Client: The target is an SLH domain-containing protein from unclassified Bacillota.

Target sequence: MNAPVSRAEFVHILYGSMPADRYTARNSVSDNAIPDVKTGDAYAAEIYAFYRAGILTGSDQSGTFRPASSIQRCEVAAILVRMFTEAERVSITLN

Starting antibody Fv: VH: QVQLVQSGAEVKKPGSSVKVSCKVSGGSFGDNRINWVRQAPGQGLEWMGRIIPGYGNTNYAQKFQGRVTITADESTSTAYMELSSLRSEDTAVYYCARRDKETGGSIWGQGTMVTVSS VL: DIQMTQSPSSLSASVGDRVTITCQASQDIRKFLNWYQHKPGKAPNLLISDASKLQTGVPSRFSGSGSGTHFTFTISSLQPEDIATYYCQHSFLSPPWTFGQGTKLEIK

Folding the sequences together gives this model.
């Protein structure tokens, strides 16, 4: 097996592909509101930025991210569409 | 269907602590936010803190930082709010609350009156 | 902390009247504002989320609007059961998610 890129590492790589001002916050996602991503965790700032921009929504209604899991191709496609197409970004609230 | 049932009223002396319980029944517990809000007599609503029970994530209002501790016990589906170094101005009704996932509405406990008097 | 200021602090109106309550945030909270109804002896009840989203089961006479720092809550035709204190609350990012001081609504 190739050394897999975790979901957290993938977000880090993609976050760096555009200027930060492309990630305008539209969602209220409070610090520590992503159940398995606390502020201070690896890549937490970028993960929260993507939730707040509506690029990520989590894997369940609680907003769970699963930072150590592998990323699937369909997840990559959804993230890319939302990064480049603001109309596709999703509204969520995690407080 | 989901219900939040709180512990009973308490009378406390200044300088002591109180621990209010909030038992959730009729729904999932661990991945749902539980918020704590209080209302002093003649005053408005005041947000205190929140927990995600299964993960232990908490946020507290700065005003209560250092005095409030919010915890949860998944085995009993019960959240707790403990407030220490009580003062007379901590006299209030304390509520636990969460959102109903199906309706988007709010679900609140019945409230717990805590009276702090010497 | 974000302060929420409601106006008026109290009001008295007749059944059938249009009632308007305003809420001002001390900084831009986008659309992240809730409206609660609190009747004596009961827990607070969420009526409106995200400034204008009416909660399931809430009568259509209740509405909300606004964004940024200025928000409006309206009862289009006041009913006797609407006697309550009404609170706005922001839900924007940084705790504490503060409430306004409340507006006590009474029927003449």
């Amino acid at each position: 097996m190739n050394a897999p890129v975790s979901r957290a590492e993938f977000v880090h790589i993609l976050y760096g592909s555009m200027p930060a001002d492309r990630y305008t916050a539209r969602n209220s996602v409070s610090d520590n509101a992503i159940p398995d991503v606390k502020t201070g965790d690896a890549y937490a700032a970028e993960i929260y930025a993507f939730y707040r921009a509506g690029i990520l929504t989590g894997s369940d209604q609680s907003g769970t991210f699963r930072p150590a899991s592998s990323i699937q191709r369909c997840e990559v496609a959804a993230i890319l569409v939302r990064m480049f197409t603001e109309a596709e970004r999703v509204s969520i609230t995690l407080n | 269907q989901v219900q939040l049932v709180q512990s009973g009223a308490e009378v406390k002396k200044p300088g002591s602590s109180v621990k209010v319980s909030c038992k959730v029944s009729g729904g999932s517990f661990g991945d749902n936010r539980i918020n704590w809000v209080r209302q002093a007599p003649g005053q408005g609503l005041e947000w205190m803190g929140r927990i995600i029970p299964g993960y232990g994530n908490t946020n507290y209002a700065q005003k209560f930082q250092g005095r409030v501790t919010i915890t949860a016990d998944e085995s009993t589906s019960t959240a707790y709010m403990e407030l220490s170094s009580l003062r007379s101005e901590d006299t209030a009704v304390y509520y636990c609350a969460r959102r109903d996932k199906e309706t988007g509405g709010s679900i609140w406990g019945q409230g717990t009156m805590v009276t702090v008097s010497s | 902390d974000i302060q929420m200021t409601q106006s008026p602090s109290s009001l008295s109106a007749s059944v059938g009247d249009r009632v308007t309550i305003t809420c001002q945030a001390s900084q831009d909270i986008r659309k992240f504002l809730n409206w609660y109804q609190h009747k004596p002896g009961k827990a607070p009840n969420l009526l409106i989320s995200d400034a204008s989203k009416l909660q399931t089961g809430v009568p259509s006479r209740f509405s909300g609007s606004g964004s940024g720092t200025h928000f409006t809550f309206t009862i289009s035709s006041l009913q006797p059961e609407d006697i309550a204190t009404y609170y706005c609350q922001h839900s924007f990012l940084s705790p504490p998610w503060t409430f306004g001081q409340g507006t006590k609504l009474e029927i003449k």

Consultant: All structures and binding effects here are computed, not measured, and may be mistaken.

Client: Numbering each chain sequentially, how does HC R33->Y + HC I52->Y + LC R30->L fare?

Consultant: It ranks far worse. In the baseline, HC R33 hydrogen-bonds to target A33 and S62, HC I52 rests against target A33 and P35, and LC R30 bonds to the target's A25 backbone. The mutant cannot be placed reliably. Lost arginine bonds or crowding could be responsible, but the substitutions cannot be judged separately.

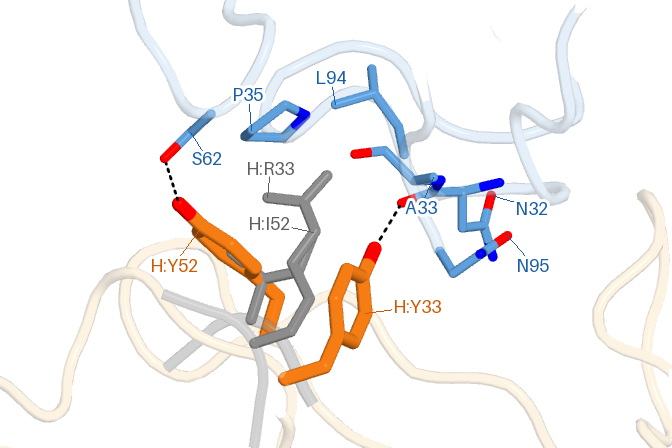
HC R33->Y + HC I52->Y near target A33, P35 and S62, with old side chains gray, new ones orange and target residues blue. Each close-up shows one of several predicted models, with close polar atoms joined by dashes; the text follows the consensus of the predictions, so the two can differ.

Client: What about HC R33->L + HC Y55->L + LC S91->H?

Consultant: This scores far below the baseline, with no dependable binding mode. Leucine cannot make the side-chain hydrogen bonds of HC R33, but the mutant also removes the HC Y55 ring from target P35 and D36 and enlarges LC S91, whose backbone bonds to target S28.

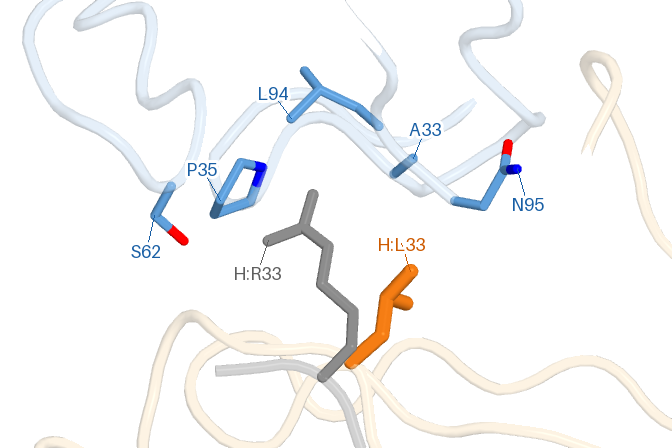
HC R33->L laid onto the baseline pose, near target A33, S62 and N95.

Client: And LC F92->Y?

Consultant: It is predicted to be tolerated, without a gain. Either ring only grazes target S28, so the added hydroxyl seems to find no partner. The baseline stays.

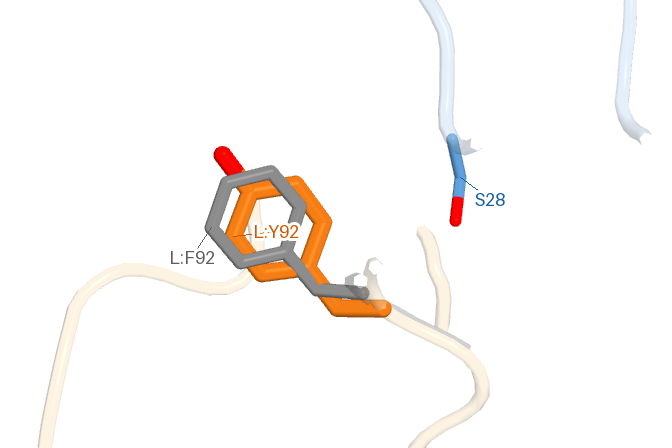
LC F92->Y beside target S28.

Client: How does HC R33->T + HC N57->T + LC R30->E do?

Consultant: It underperforms badly in silico. All three original residues hydrogen-bond to the target backbone, HC N57 at N32, I34 and P35. The threonines may be too short, and glutamate cannot donate arginine's bond, though the mutant's placement is too uncertain to tell.

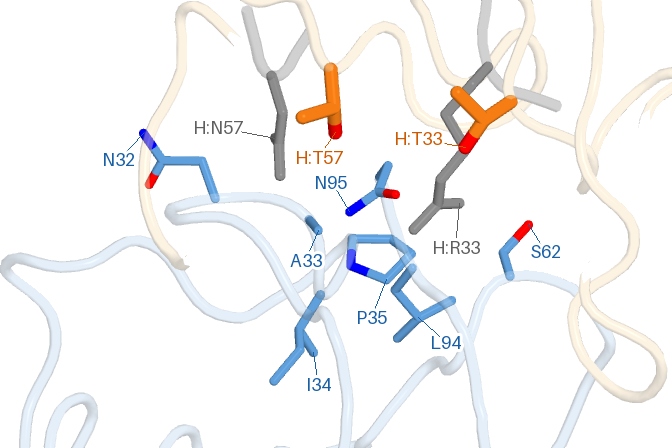
HC R33->T + HC N57->T near target N32, A33, P35 and S62.

Client: What happens with HC R33->I + HC T58->R + LC F92->I?

Consultant: The prediction is severely damaging, and no trustworthy pose emerges. HC T58 and LC F92 only skim the target in the baseline, so suspicion falls on losing HC R33 in CDR-H1. Its replacement is common to all the heavy losses so far, though never isolated.

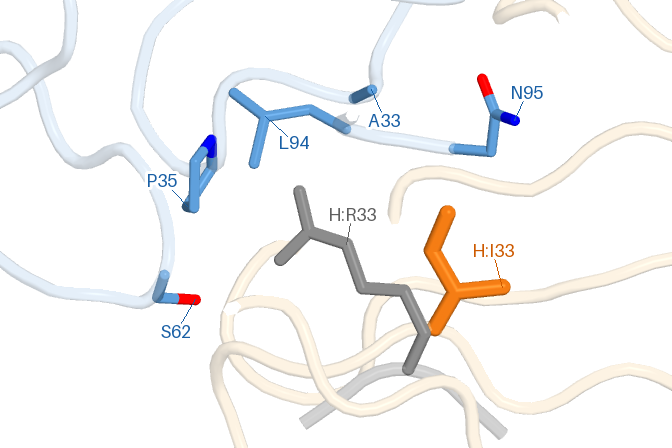
HC R33->I laid onto the baseline pose, near target A33, S62 and N95.

Client: What does HC K101->Y do?

Consultant: It ranks better and becomes the baseline. The CDR-H3 lysine hardly reaches target Q61. Tyrosine lies against target Q61, I92 and L94, bonds to the T57 backbone, and pairs its own backbone with T93. A ring with a polar tip plausibly suits this partly hydrophobic patch. Elsewhere, HC R99 meets target T93, while HC N57 loses its bonds to target N32 and I34.

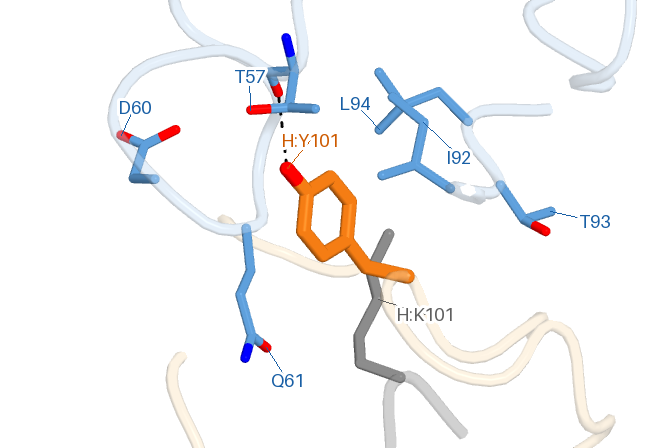
HC K101->Y, with the old binder laid onto the new pose, near target T57, Q61, I92, T93 and L94.

Client: And LC P96->S?

Consultant: It scores below the baseline and is dropped. Neither residue holds a steady target contact, yet the pose shifts, and HC R50 loses its bond to target S30 as other contacts rearrange. Removing proline may loosen CDR-L3, but local contacts do not explain the result.

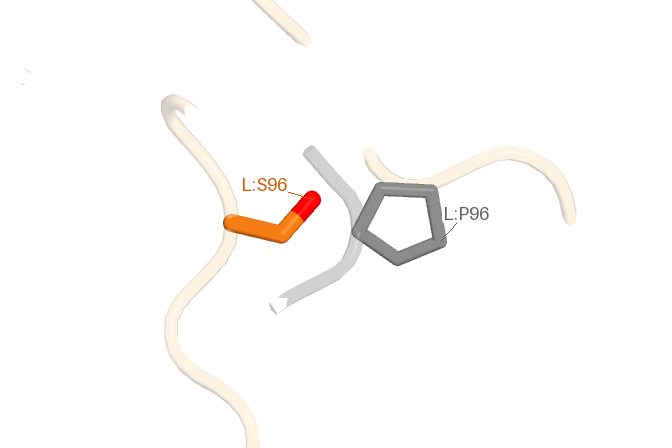
LC P96->S, with no target residue near enough to draw.

Client: What about HC N57->D?

Consultant: It ranks level with the baseline and is not kept. This CDR-H2 asparagine now only brushes target N32, whereas aspartate forms a salt bridge with target K38. The charges match, but an exposed ion pair may barely repay the cost of shedding water.

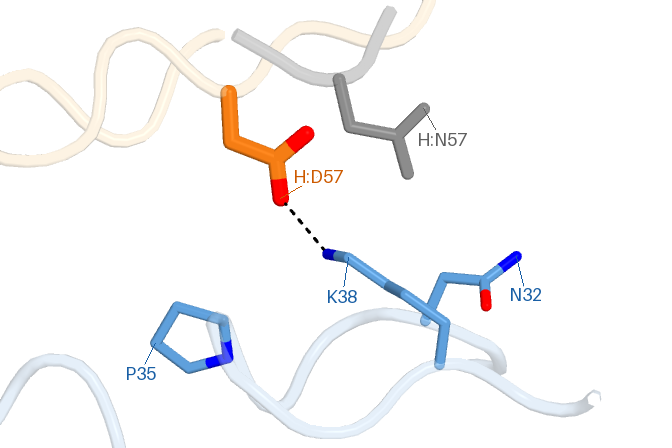
HC N57->D near target N32, P35 and K38.

Client: How does HC E102->Y + LC F92->Y + LC P96->S fare?

Consultant: It outperforms the baseline in silico, and all three substitutions carry forward. HC Y102 leans on target Q61, which glutamate scarcely reached. LC Y92 gains packing against target A25 and R52, plus a bond from its backbone to R52. LC S96 still has no steady contact. Earlier, the LC substitutions were individually neutral and unfavorable, so the gain could come from HC Y102 or from the combination.

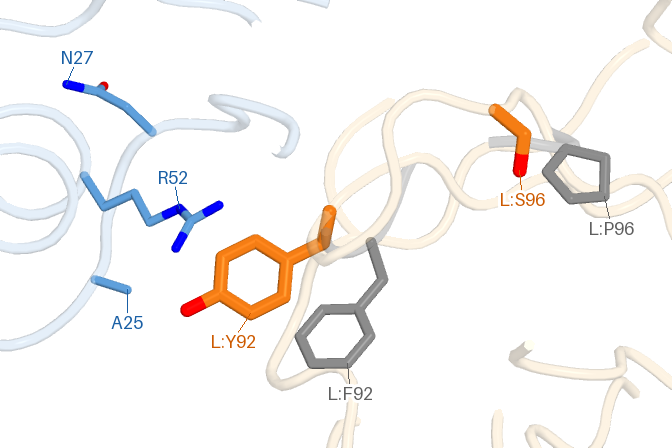
LC F92->Y + LC P96->S near target A25, N27 and R52.

Client: And HC Y55->F?

Consultant: It scores on a par with the baseline, which stays. Phenylalanine keeps the packing on target P35 and T64 but loses the hydrogen bond to T64, suggesting the hydroxyl is dispensable.

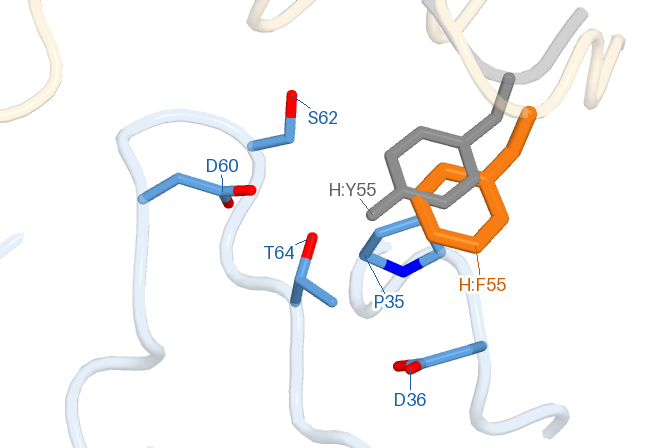
HC Y55->F near target P35 and T64.

Client: What about HC G30->V?

Consultant: The ranking is essentially unchanged, so glycine remains. This CDR-H1 position goes from grazing target S62 to bonding with it through the backbone, with no evident role for valine's side chain.

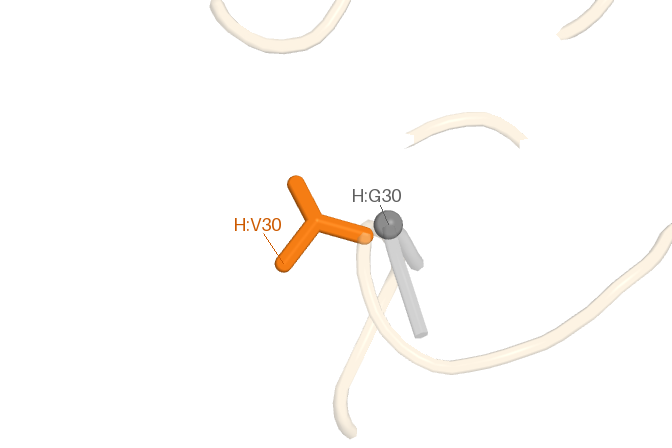
HC G30->V, with no target residue near enough to draw.

Client: How does HC N57->D do on the current baseline?

Consultant: Here it is predicted to be advantageous, and it is adopted. Aspartate trades asparagine's bond to the target P35 backbone for the salt bridge with target K38. Meanwhile HC D31 gains a bond to target Q61, and HC R50 loses bonds to target S30 and D31 and sits near the like-charged K38. The same bridge brought no gain earlier, so its value appears to depend on its surroundings.

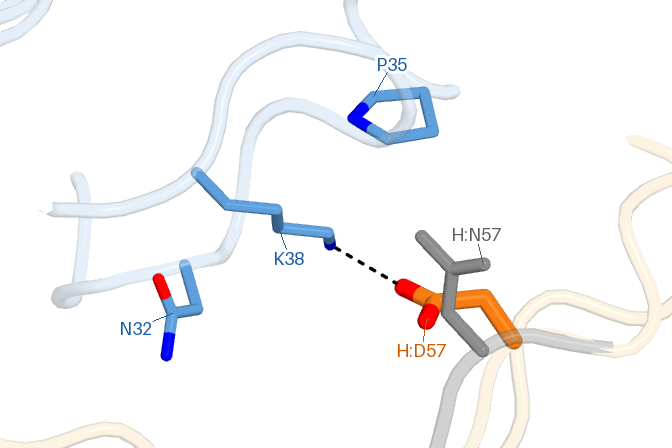
HC N57->D near target N32, P35 and K38.

Client: And LC S91->L?

Consultant: It is predicted to be tolerated but no better, and is not kept. Serine both touches and hydrogen-bonds to target N95. Leucine keeps only the packing, and some HC contacts fall away, apparently at little net cost.

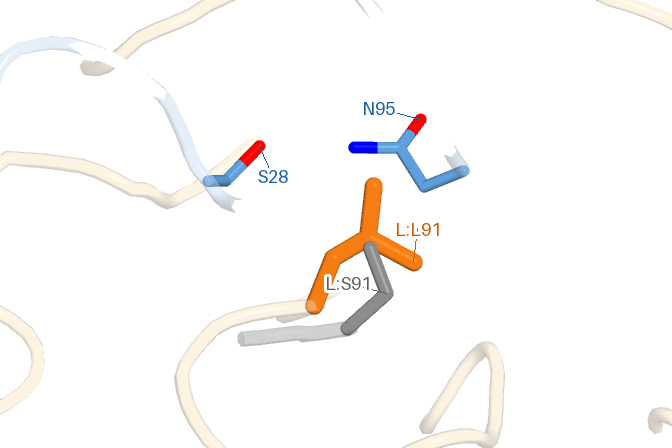
LC S91->L near target S28 and N95.

Client: What happens with HC Y101->E?

Consultant: It ranks about the same, so tyrosine stays. Glutamate retains only the contact with target Q61, giving up T57, I92, T93 and L94. However, the pose shifts, and HC R33 and R50 gain bonds to the target's N95 backbone. These may compensate, so the ring does not look essential in this background.

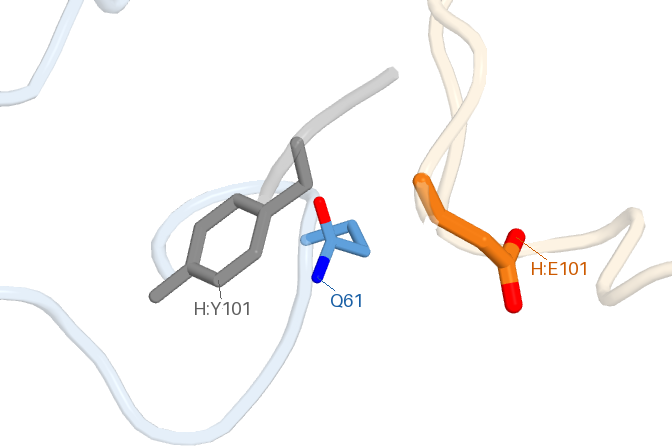
HC Y101->E, with the old binder laid onto the new pose, beside target Q61.

Client: And HC Y55->R + HC D57->N + LC F32->Q?

Consultant: It scores alongside the baseline, which stands. HC R55 still touches target P35 and bonds to T64, but HC N57 loses the bridge to target K38. LC Q32 exchanges ring packing along target A25 to S28 for a bond to the V29 backbone, and LC R30 gains a salt bridge with target D31. Gains and losses may cancel.

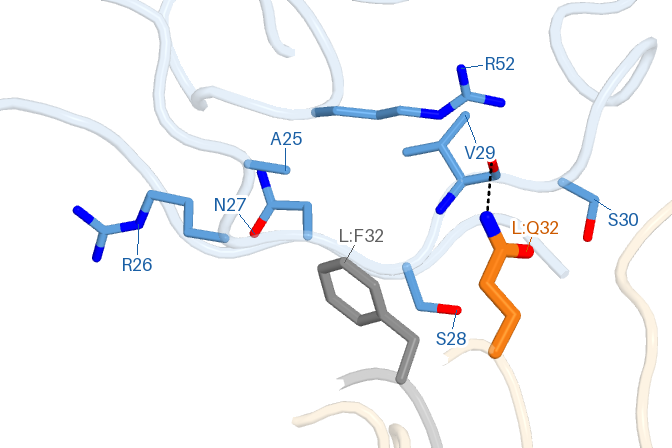
LC F32->Q near target A25, R26, N27, S28 and V29.

Client: Which design is best overall?

Consultant: The one carrying HC N57->D + HC K101->Y + HC E102->Y + LC F92->Y + LC P96->S. It ranks far better than the start, with a confidently predicted interface.

Final sequence: VH: QVQLVQSGAEVKKPGSSVKVSCKVSGGSFGDNRINWVRQAPGQGLEWMGRIIPGYGDTNYAQKFQGRVTITADESTSTAYMELSSLRSEDTAVYYCARRDYYTGGSIWGQGTMVTVSS VL: DIQMTQSPSSLSASVGDRVTITCQASQDIRKFLNWYQHKPGKAPNLLISDASKLQTGVPSRFSGSGSGTHFTFTISSLQPEDIATYYCQHSYLSPSWTFGQGTKLEIK

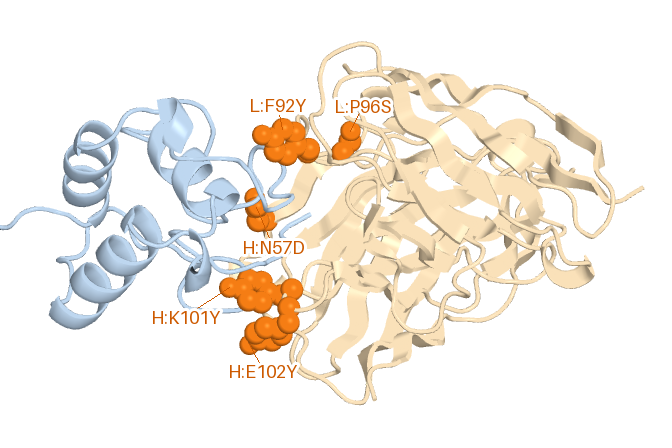
The final complex, with the target pale blue, the binder pale orange and the changed side chains as orange spheres.

Client: What does this target want from a binder?

Consultant: The predictions favor a long hydrogen-bond donor, arginine, at HC 33, reaching the backbone of target A33 and S62. They favor tyrosines at HC 101 and 102, covering target Q61 and the I92 to L94 stretch, although glutamate at HC 101 is tolerated in the final design. Aspartate at HC 57 complements target K38, with a benefit that depends on context.

HC 55 keeps contact with target P35 through any of the large side chains tyrosine, phenylalanine or, in combination, arginine. LC F32 and Y92 cover target A25 to S28 and R52, though LC 32 has some latitude.

The predictions argue against combinations that replace HC R33, and against LC P96->S alone. An extra hydrogen bond or salt bridge does not by itself ensure stronger predicted binding.